# Nanobody substitutions against a DUF3168 domain-containing protein

The starting design is a nanobody that rests its CDR2 and CDR3 loops against a largely helical face of its target, a DUF3168 domain-containing protein. Nothing here has been assayed, so all structures and binding effects are model predictions.

Target: MSSLIVEQRDRLAMRLRETLGGMAAVVTDDAQKARPQADRIAVLIEWPDIDYPTWGNDPETTWRVDLIAGTMATQARSLETIGKALDLIAGTDLCVIQARAVTFTLSGVGDLSAYQLTINPSDL

Starting nanobody: QVQLQESGGGLVQAGGSLRLSCAASGNTSSINFMGWYRQAPGKEREFVAGILRSVTDYADSVKGRFTISRDNAKNTVYLQMNSLKPEDTAVYYCAAQEFDSPDEYWGQGTQVTVSS

A model of the two together, with the target as the first chain:
């Protein structure tokens, strides 16, 4: 029997793949594998924050998902590509609380444009 | 390379049942997602049901009527379709994917026709 956190990650990954389809080169929880391709984003599911309330409630998880655009050769088009992905995700019942522009650094590649989503797991 | 073979499609009256099968062969050791998509004439391919490792998901339109299951020893996924409606008429495609890879594999499709 899988732990609750692993089940939530897999449900999140399945929903992201369903939503993004061919726009996603990869959906992974391994930062070393989160490598975008030309016109295809990489999706990194970060390990969640877990809040342990003091009294009576189950632990709560907060998930962060990075949408990482393009390659070094295509970074100028990054916002358009990420914008399409954000529009698709916003049309779903994933509970996206926030999307924040960030820089994602890949070893050996450099800084890539990304958006980090904060997702409430109520539907996971 | 992974090959997918669907079976079990056919013609059925509304309210009836069908069971689709999809067998995976070849280099299947890293496949951890298997599922079903469908495409009706003039429409885009849409997700029906899928299994990623231990978790399942269903399109809202089939919840409660369709059940996906998997036999890991045979690398085969099944779609039990109950209470079929004419709007379920489509070509049903099996899909397989490794979680951390852009490689995806598709079957050739099997026709399901639900008459009123």
């Amino acid at each position: 029997m899988s732990s609750l956190i692993v089940e939530q990650r897999d449900r999140l990954a399945m929903r992201l793949r369903e939503t993004l389809g061919g726009m996603a080169a990869v959906v992974t929880d391994d930062a070393q594998k989160a490598r975008p391709q030309a016109d295809r984003i990489a999706v990194l599911i970060e390990w969640p924050d877990i809040d342990y309330p003091t009294w009576g409630n189950d632990p709560e998880t907060t998930w962060r998902v990075d949408l990482i655009a393009g390659t070094m050769a295509t970074q100028a088009r990054s916002l358009e590509t990420i914008g399409k992905a954000l529009d698709l995700i916003a049309g779903t019942d994933l509970c996206v609380i926030q999307a924040r522009a960030v820089t994602f650094t890949l070893s050996g590649v450099g800084d890539l444009s990304a958006y980090q989503l904060t997702i409430n797991p109520s539907d996971l | 390379q992974v090959q997918l073979q669907e079976s079990g499609g056919g013609l059925v009256q509304a309210g009836g049942s069908l069971r689709l099968s999809c067998a995976a062969s070849g280099n299947t050791s890293s496949i951890n997602f298997m599922g079903w998509y469908r495409q009706a004439p003039g429409k885009e391919r849409e997700f029906v049901a899928g299994i990623l490792r231990s978790v399942t998901d269903y399109a809202d339109s089939v919840k409660g009527r369709f059940t996906i299951s998997r036999d890991n020893a045979k690398n085969t996924v099944y779609l039990q379709m109950n209470s079929l409606k004419p709007e379920d008429t489509a070509v049903y495609y099996c899909a397989a994917q490794e979680f951390d890879s852009p490689d995806e594999y598709w079957g050739q499709g099997t026709q399901v026709t639900v008459s009123s």

Numbering is sequential along each chain, without an antibody scheme. The nanobody's Phe33 and Leu52 lie against target Met14, while its Arg53 and Asp100 form salt bridges with target Asp10 and Lys33. Its Phe99 touches target Ala13 and Thr28 and makes a backbone hydrogen bond to target Arg17. Each candidate is compared with the baseline, the best design so far, and all substitutions are in the nanobody.

## Arginine 53 to glycine, aspartate 57 to arginine

With both CDR2 substitutions, predicted affinity falls sharply. Arg53 had paired with target Asp10, while Asp57 sat near the like-charged target Glu18. The candidate has no reliable pose, and this pair alone cannot tell us which change is responsible.

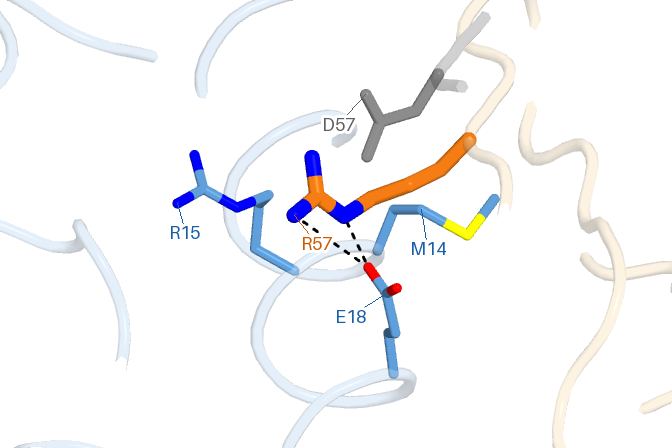
Aspartate 57 to arginine near target Met14, Arg15 and Glu18, with the old side chain gray, the new one orange and target residues blue. Only one of the repeated predictions is pictured each time, with dashes for its possible hydrogen bonds; the text counts only contacts that most of the models share.

## Arginine 53 to glycine

Glycine 53 by itself greatly reduces predicted binding. Again the pose is uncertain. Removing the side chain relieves a close approach to target Arg9, but the salt bridge to target Asp10 probably matters more.

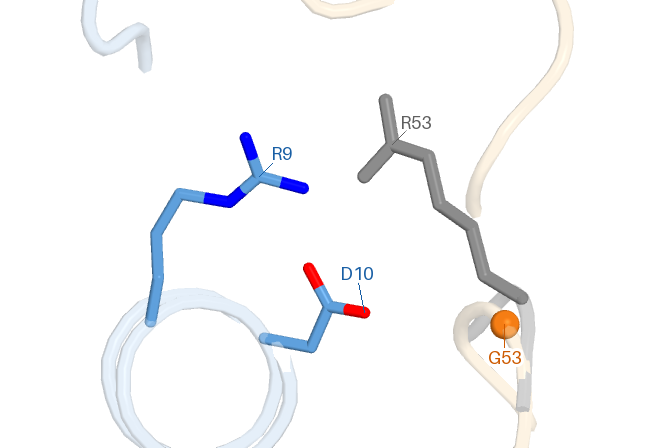
Arginine 53 to glycine, with target Arg9 and Asp10.

## Phenylalanine 33 to tryptophan

Tryptophan at this CDR1 position underperforms in silico. Phe33 rested on target Met14, and the larger indole may not fit there, though no dependable pose is available to confirm it.

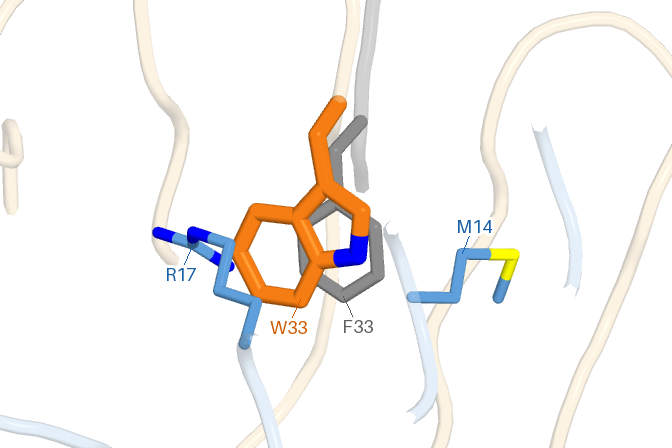
Phenylalanine 33 to tryptophan beside target Met14 and Arg17.

## Arginine 53 to tyrosine

Tyrosine 53 is predicted to weaken binding severely. It offers bulk and a hydroxyl, but no positive charge for target Asp10. The placement becomes unreliable, suggesting that size cannot replace the ion pair.

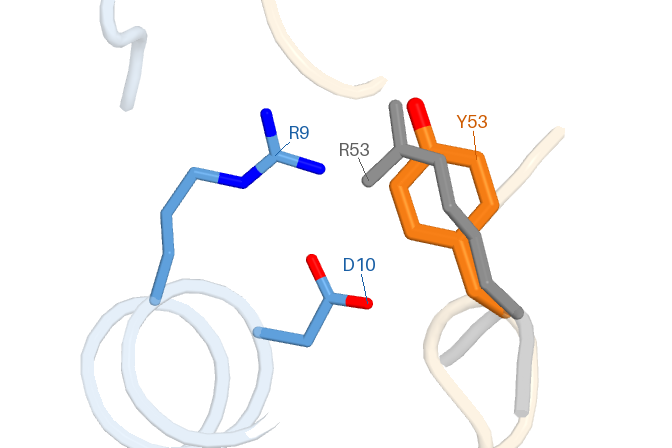
Arginine 53 to tyrosine near target Arg9 and Asp10.

## Leucine 52 to threonine, arginine 53 to tyrosine

This CDR2 pair also underperforms badly in silico, and its pose is unresolved. Threonine shortens the side chain that covered target Asp10 and Met14. Since tyrosine 53 is already so costly, we learn little about position 52.

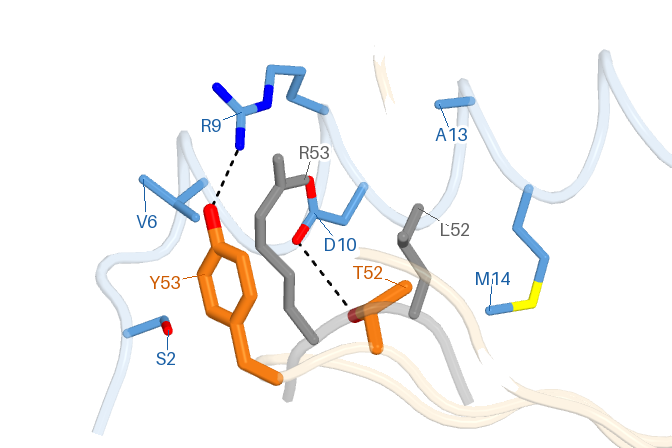
Leucine 52 to threonine and arginine 53 to tyrosine, with target Arg9, Asp10, Ala13 and Met14.

## Isoleucine 51 to valine, glutamine 97 to phenylalanine

Predicted affinity rises with these two substitutions, and both enter the baseline. In CDR2, Val51 only grazes target Met14, as isoleucine did. In CDR3, Phe97 lies against target Arg17, which glutamine hardly reached, and aromatic rings are good partners for arginine. The nanobody's Asp57 and Phe99 also gain contact with Met14, and Phe99 trades target Thr28 for Val27. The new ring is a plausible cause, but this candidate does not isolate it.

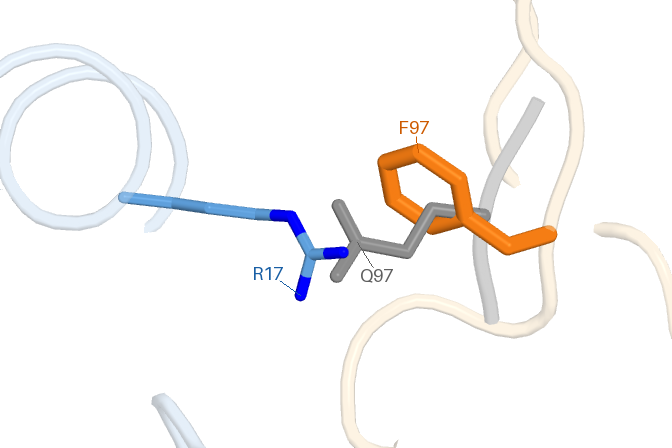
Glutamine 97 to phenylalanine beside target Arg17.

## Aspartate 57 to arginine

Reversing the charge at position 57 alone makes predicted affinity fall steeply. In this baseline, Asp57 forms a salt bridge with target Arg15 despite lying near target Glu18. Arg57 pairs with Glu18 instead and presses against the like-charged Arg15. Complementing Arg15 appears to matter more here.

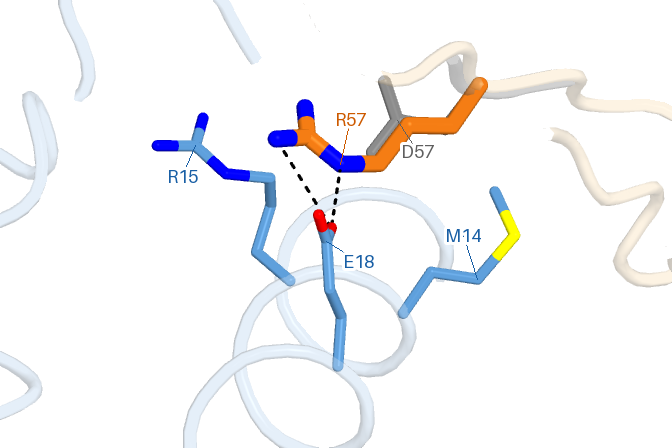
Aspartate 57 to arginine among target Met14, Arg15 and Glu18.

## Phenylalanine 99 to histidine

Predicted binding is much reduced with histidine at this CDR3 position. Phe99 sat among target Ala13, Met14, Arg17 and Val27. A smaller, more polar ring probably suits that largely nonpolar site poorly, although the new pose is too uncertain to read.

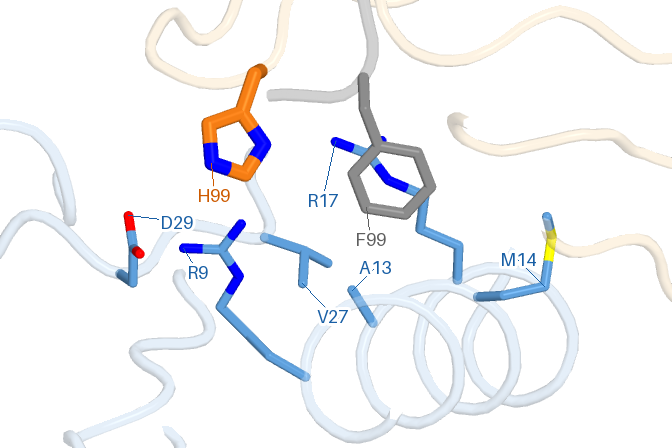
Phenylalanine 99 to histidine, with target Ala13, Met14, Arg17 and Val27.

## Phenylalanine 99 to tryptophan

With tryptophan 99, predicted binding is essentially unchanged, so the baseline keeps phenylalanine. Trp99 retains target Ala13, Val27 and the backbone hydrogen bond to Arg17, but exchanges packing on Met14 and Arg17 for Thr28 and Asp29. Either large hydrophobic ring seems acceptable.

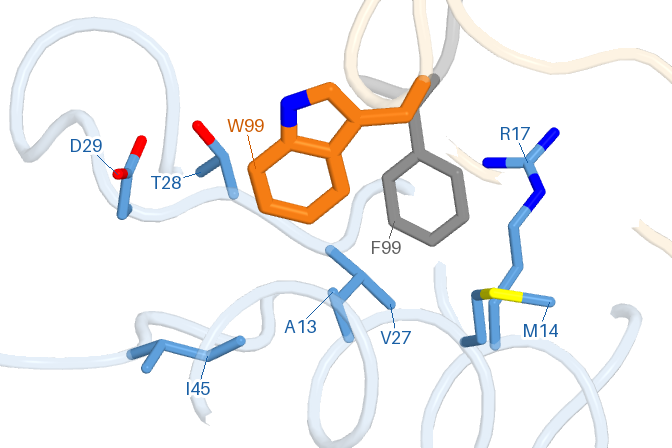
Phenylalanine 99 to tryptophan, with target Ala13, Met14, Arg17, Val27, Thr28 and Asp29.

## Phenylalanine 33 to glutamate, phenylalanine 97 to glutamine

Replacing both rings is predicted to weaken binding. Glu33 gains a salt bridge to target Arg17 but gives up Met14, and Gln97 scarcely reaches Arg17. The nanobody's Phe99 also loses target Met14 and Val27, and its Asp100 stops packing against target Thr28. The ion pair apparently cannot repay the combined losses.

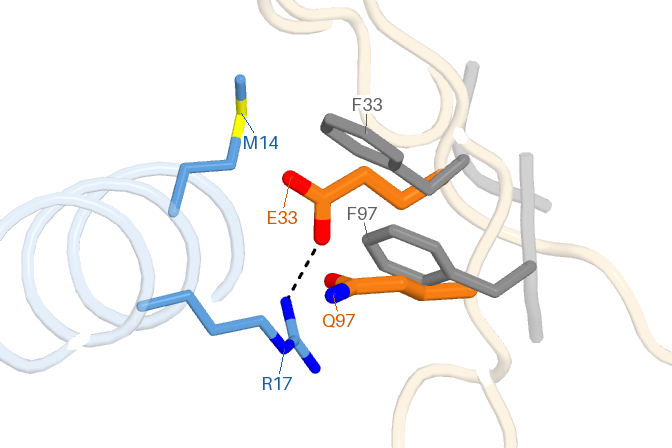
Phenylalanine 33 to glutamate and phenylalanine 97 to glutamine near target Met14 and Arg17.

## Glutamate 104 to serine

Serine at this CDR3 position lowers predicted affinity. Glu104 formed a salt bridge with target Arg17, whereas the short, neutral serine makes no lasting contact. The nanobody's Lys63 also comes near target Arg15, so both a lost attraction and a new repulsion may contribute.

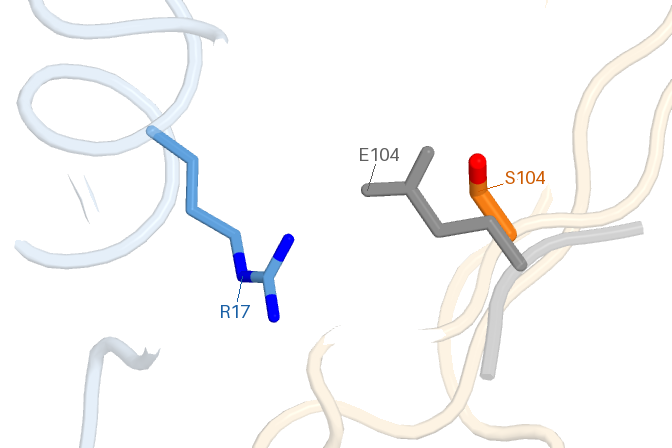
Glutamate 104 to serine, with target Arg17.

## Leucine 52 to arginine, aspartate 57 to threonine

Together these CDR2 substitutions heavily underperform in silico. One puts a charge where leucine covered target Asp10 and Met14, and the other removes the acid paired with target Arg15. Either could be costly, and there is no trustworthy pose to examine.

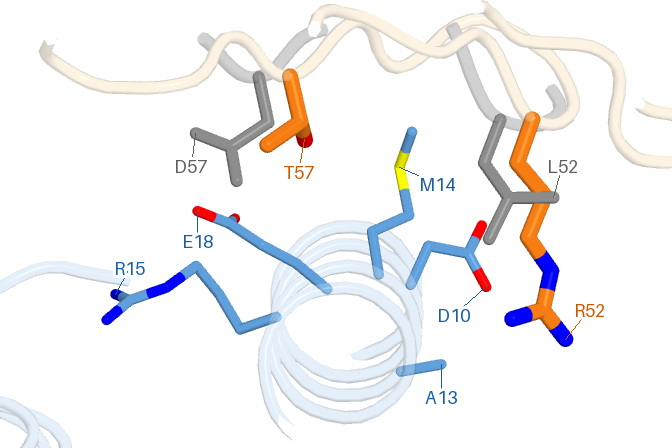
Leucine 52 to arginine and aspartate 57 to threonine, with target Asp10, Met14, Arg15 and Glu18.

## Arginine 53 to isoleucine

Isoleucine 53 brings a large fall in predicted affinity. The pose is again undetermined. Tiny, aromatic and aliphatic replacements have now fared alike, which points to their shared inability to form a salt bridge with target Asp10.

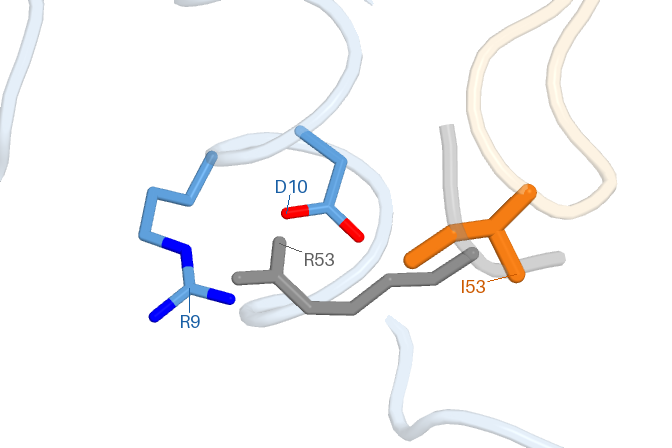
Arginine 53 to isoleucine near target Arg9 and Asp10.

## Leucine 52 to tyrosine, aspartate 100 to glycine

This pair leaves predicted binding about level, and neither substitution is kept. Tyr52 adds target Ala13 to leucine's contacts. Gly100, in CDR3, gives up the hydrogen bond to target Thr28 and the salt bridge to Lys33, but also a repulsion from Asp29, which now pairs with the nanobody's Arg53. The backbone of nanobody Phe99 switches its hydrogen bond from target Arg17 to Val27. Gains and losses may cancel.

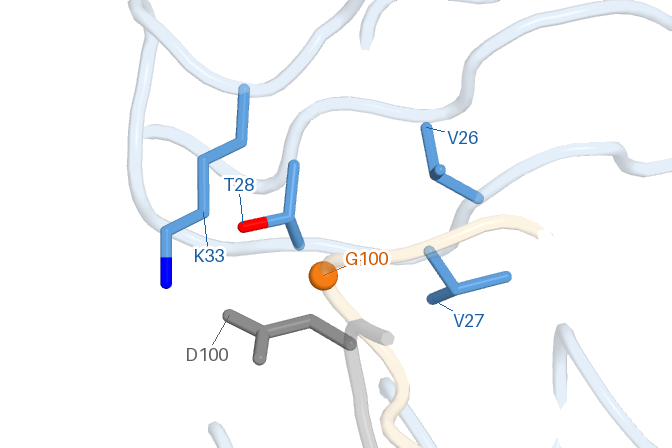
Aspartate 100 to glycine beside target Val26, Val27, Thr28 and Lys33.

## Glutamate 98 to asparagine

Asparagine at this CDR3 position outperforms the baseline in silico and is carried forward. Glu98 only brushed target Lys33, and Asn98 only brushes target Arg17, so the benefit is probably indirect. Nearby, nanobody Phe99 gains a backbone-to-backbone hydrogen bond with target Val27, Pro102 meets target Gln37, and Glu104 pairs with target Arg40. The loop seems to settle better, despite losing Phe99's bond to Arg17 and Asp100's salt bridge to Lys33.

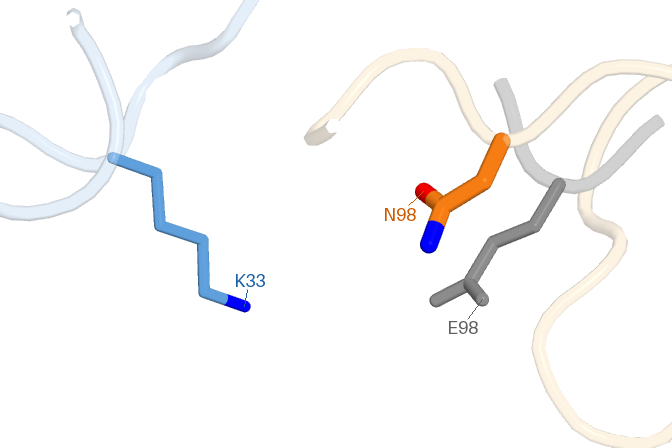
Glutamate 98 to asparagine, with target Lys33.

## Phenylalanine 33 to methionine

Methionine 33 is predicted to weaken binding greatly. Yet it keeps target Met14 and adds Arg17, and nanobody Asp100 regains its bridge to target Lys33. Nanobody Phe99 does lose Met14, hinting that the ring at 33 supports that cluster, but the contacts do not explain so large an effect.

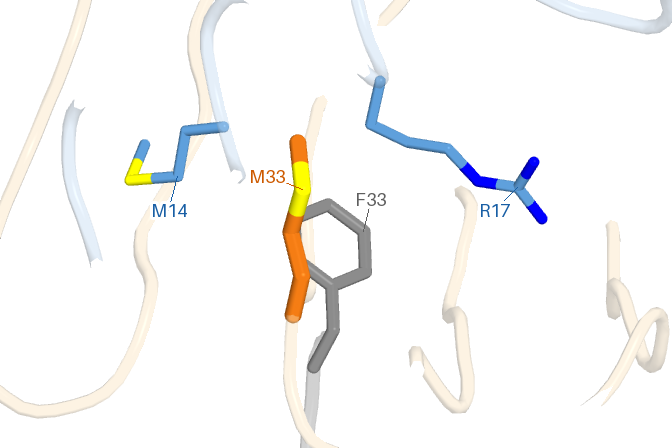
Phenylalanine 33 to methionine beside target Met14 and Arg17.

## Glycine 50 to asparagine

Predicted binding is improved by asparagine at this CDR2 position, which joins the baseline. Glycine hardly reached target Met14, whereas Asn50 rests on it and hydrogen-bonds to target Glu18, probably filling a gap. The pose shifts as well. Nanobody Phe33 gains target Arg17 and Glu18, Val55 and Asp57 leave Met14, and Asp57 moves toward target Arg11, escaping Glu18's like charge.

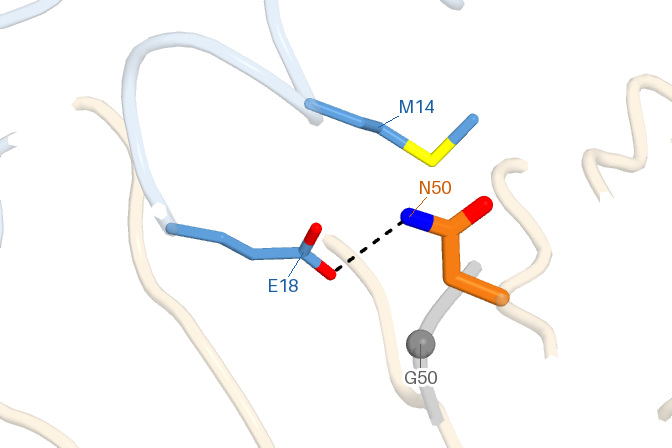
Glycine 50 to asparagine near target Met14 and Glu18.

## Proline 102 to glutamate

Glutamate at this CDR3 position sharply reduces predicted binding. Pro102 sat against target Gly22 and Arg40. An acid might seem a natural partner for Arg40, but the candidate has no convincing pose, so proline's compact ring or backbone restraint may matter more.

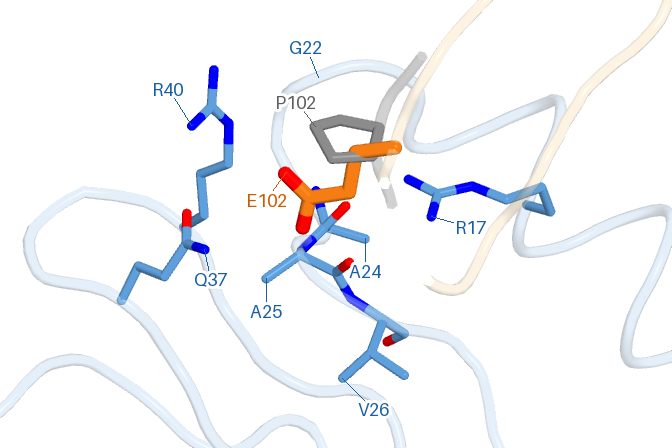
Proline 102 to glutamate, overlaid on the previous design's pose, with target Arg17, Gly22, Gln37 and Arg40.

## The final design and the target's preferences

The best design carries glycine 50 to asparagine, isoleucine 51 to valine, glutamine 97 to phenylalanine and glutamate 98 to asparagine. It far outperforms the starting nanobody in silico, and its interface is modelled with confidence.

Final nanobody: QVQLQESGGGLVQAGGSLRLSCAASGNTSSINFMGWYRQAPGKEREFVANVLRSVTDYADSVKGRFTISRDNAKNTVYLQMNSLKPEDTAVYYCAAFNFDSPDEYWGQGTQVTVSS

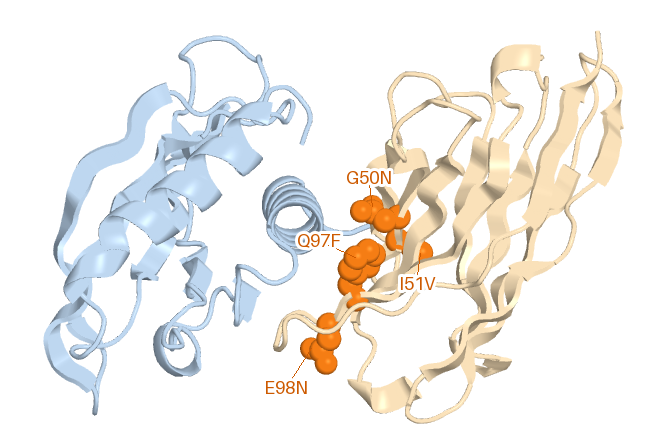
The whole final complex, with the target pale blue, the nanobody pale orange and the substituted side chains as orange spheres.

The predictions favor close packing around target Met14 and Arg17. On the nanobody, that means phenylalanine at 33 and 97, a large hydrophobic ring at 99, and Leu52 over Met14. Asn50 adds a polar partner for target Glu18. In CDR3, the backbones of Asn98, Phe99 and Ser101 hydrogen-bond to Arg17 in the final model, while Pro102 rests on target Gly22 and Arg40.

Around this core, the predictions favor arginine at 53 for target Asp10 and aspartate at 57 for target Arg15. Glutamate also does better than serine at 104. They disfavor neutralizing 53, making 57 positive, putting histidine at 99 or glutamate at 102, and resizing or removing the ring at 33. A new salt bridge appears to be poor compensation when it costs an established one or disturbs the aromatic packing.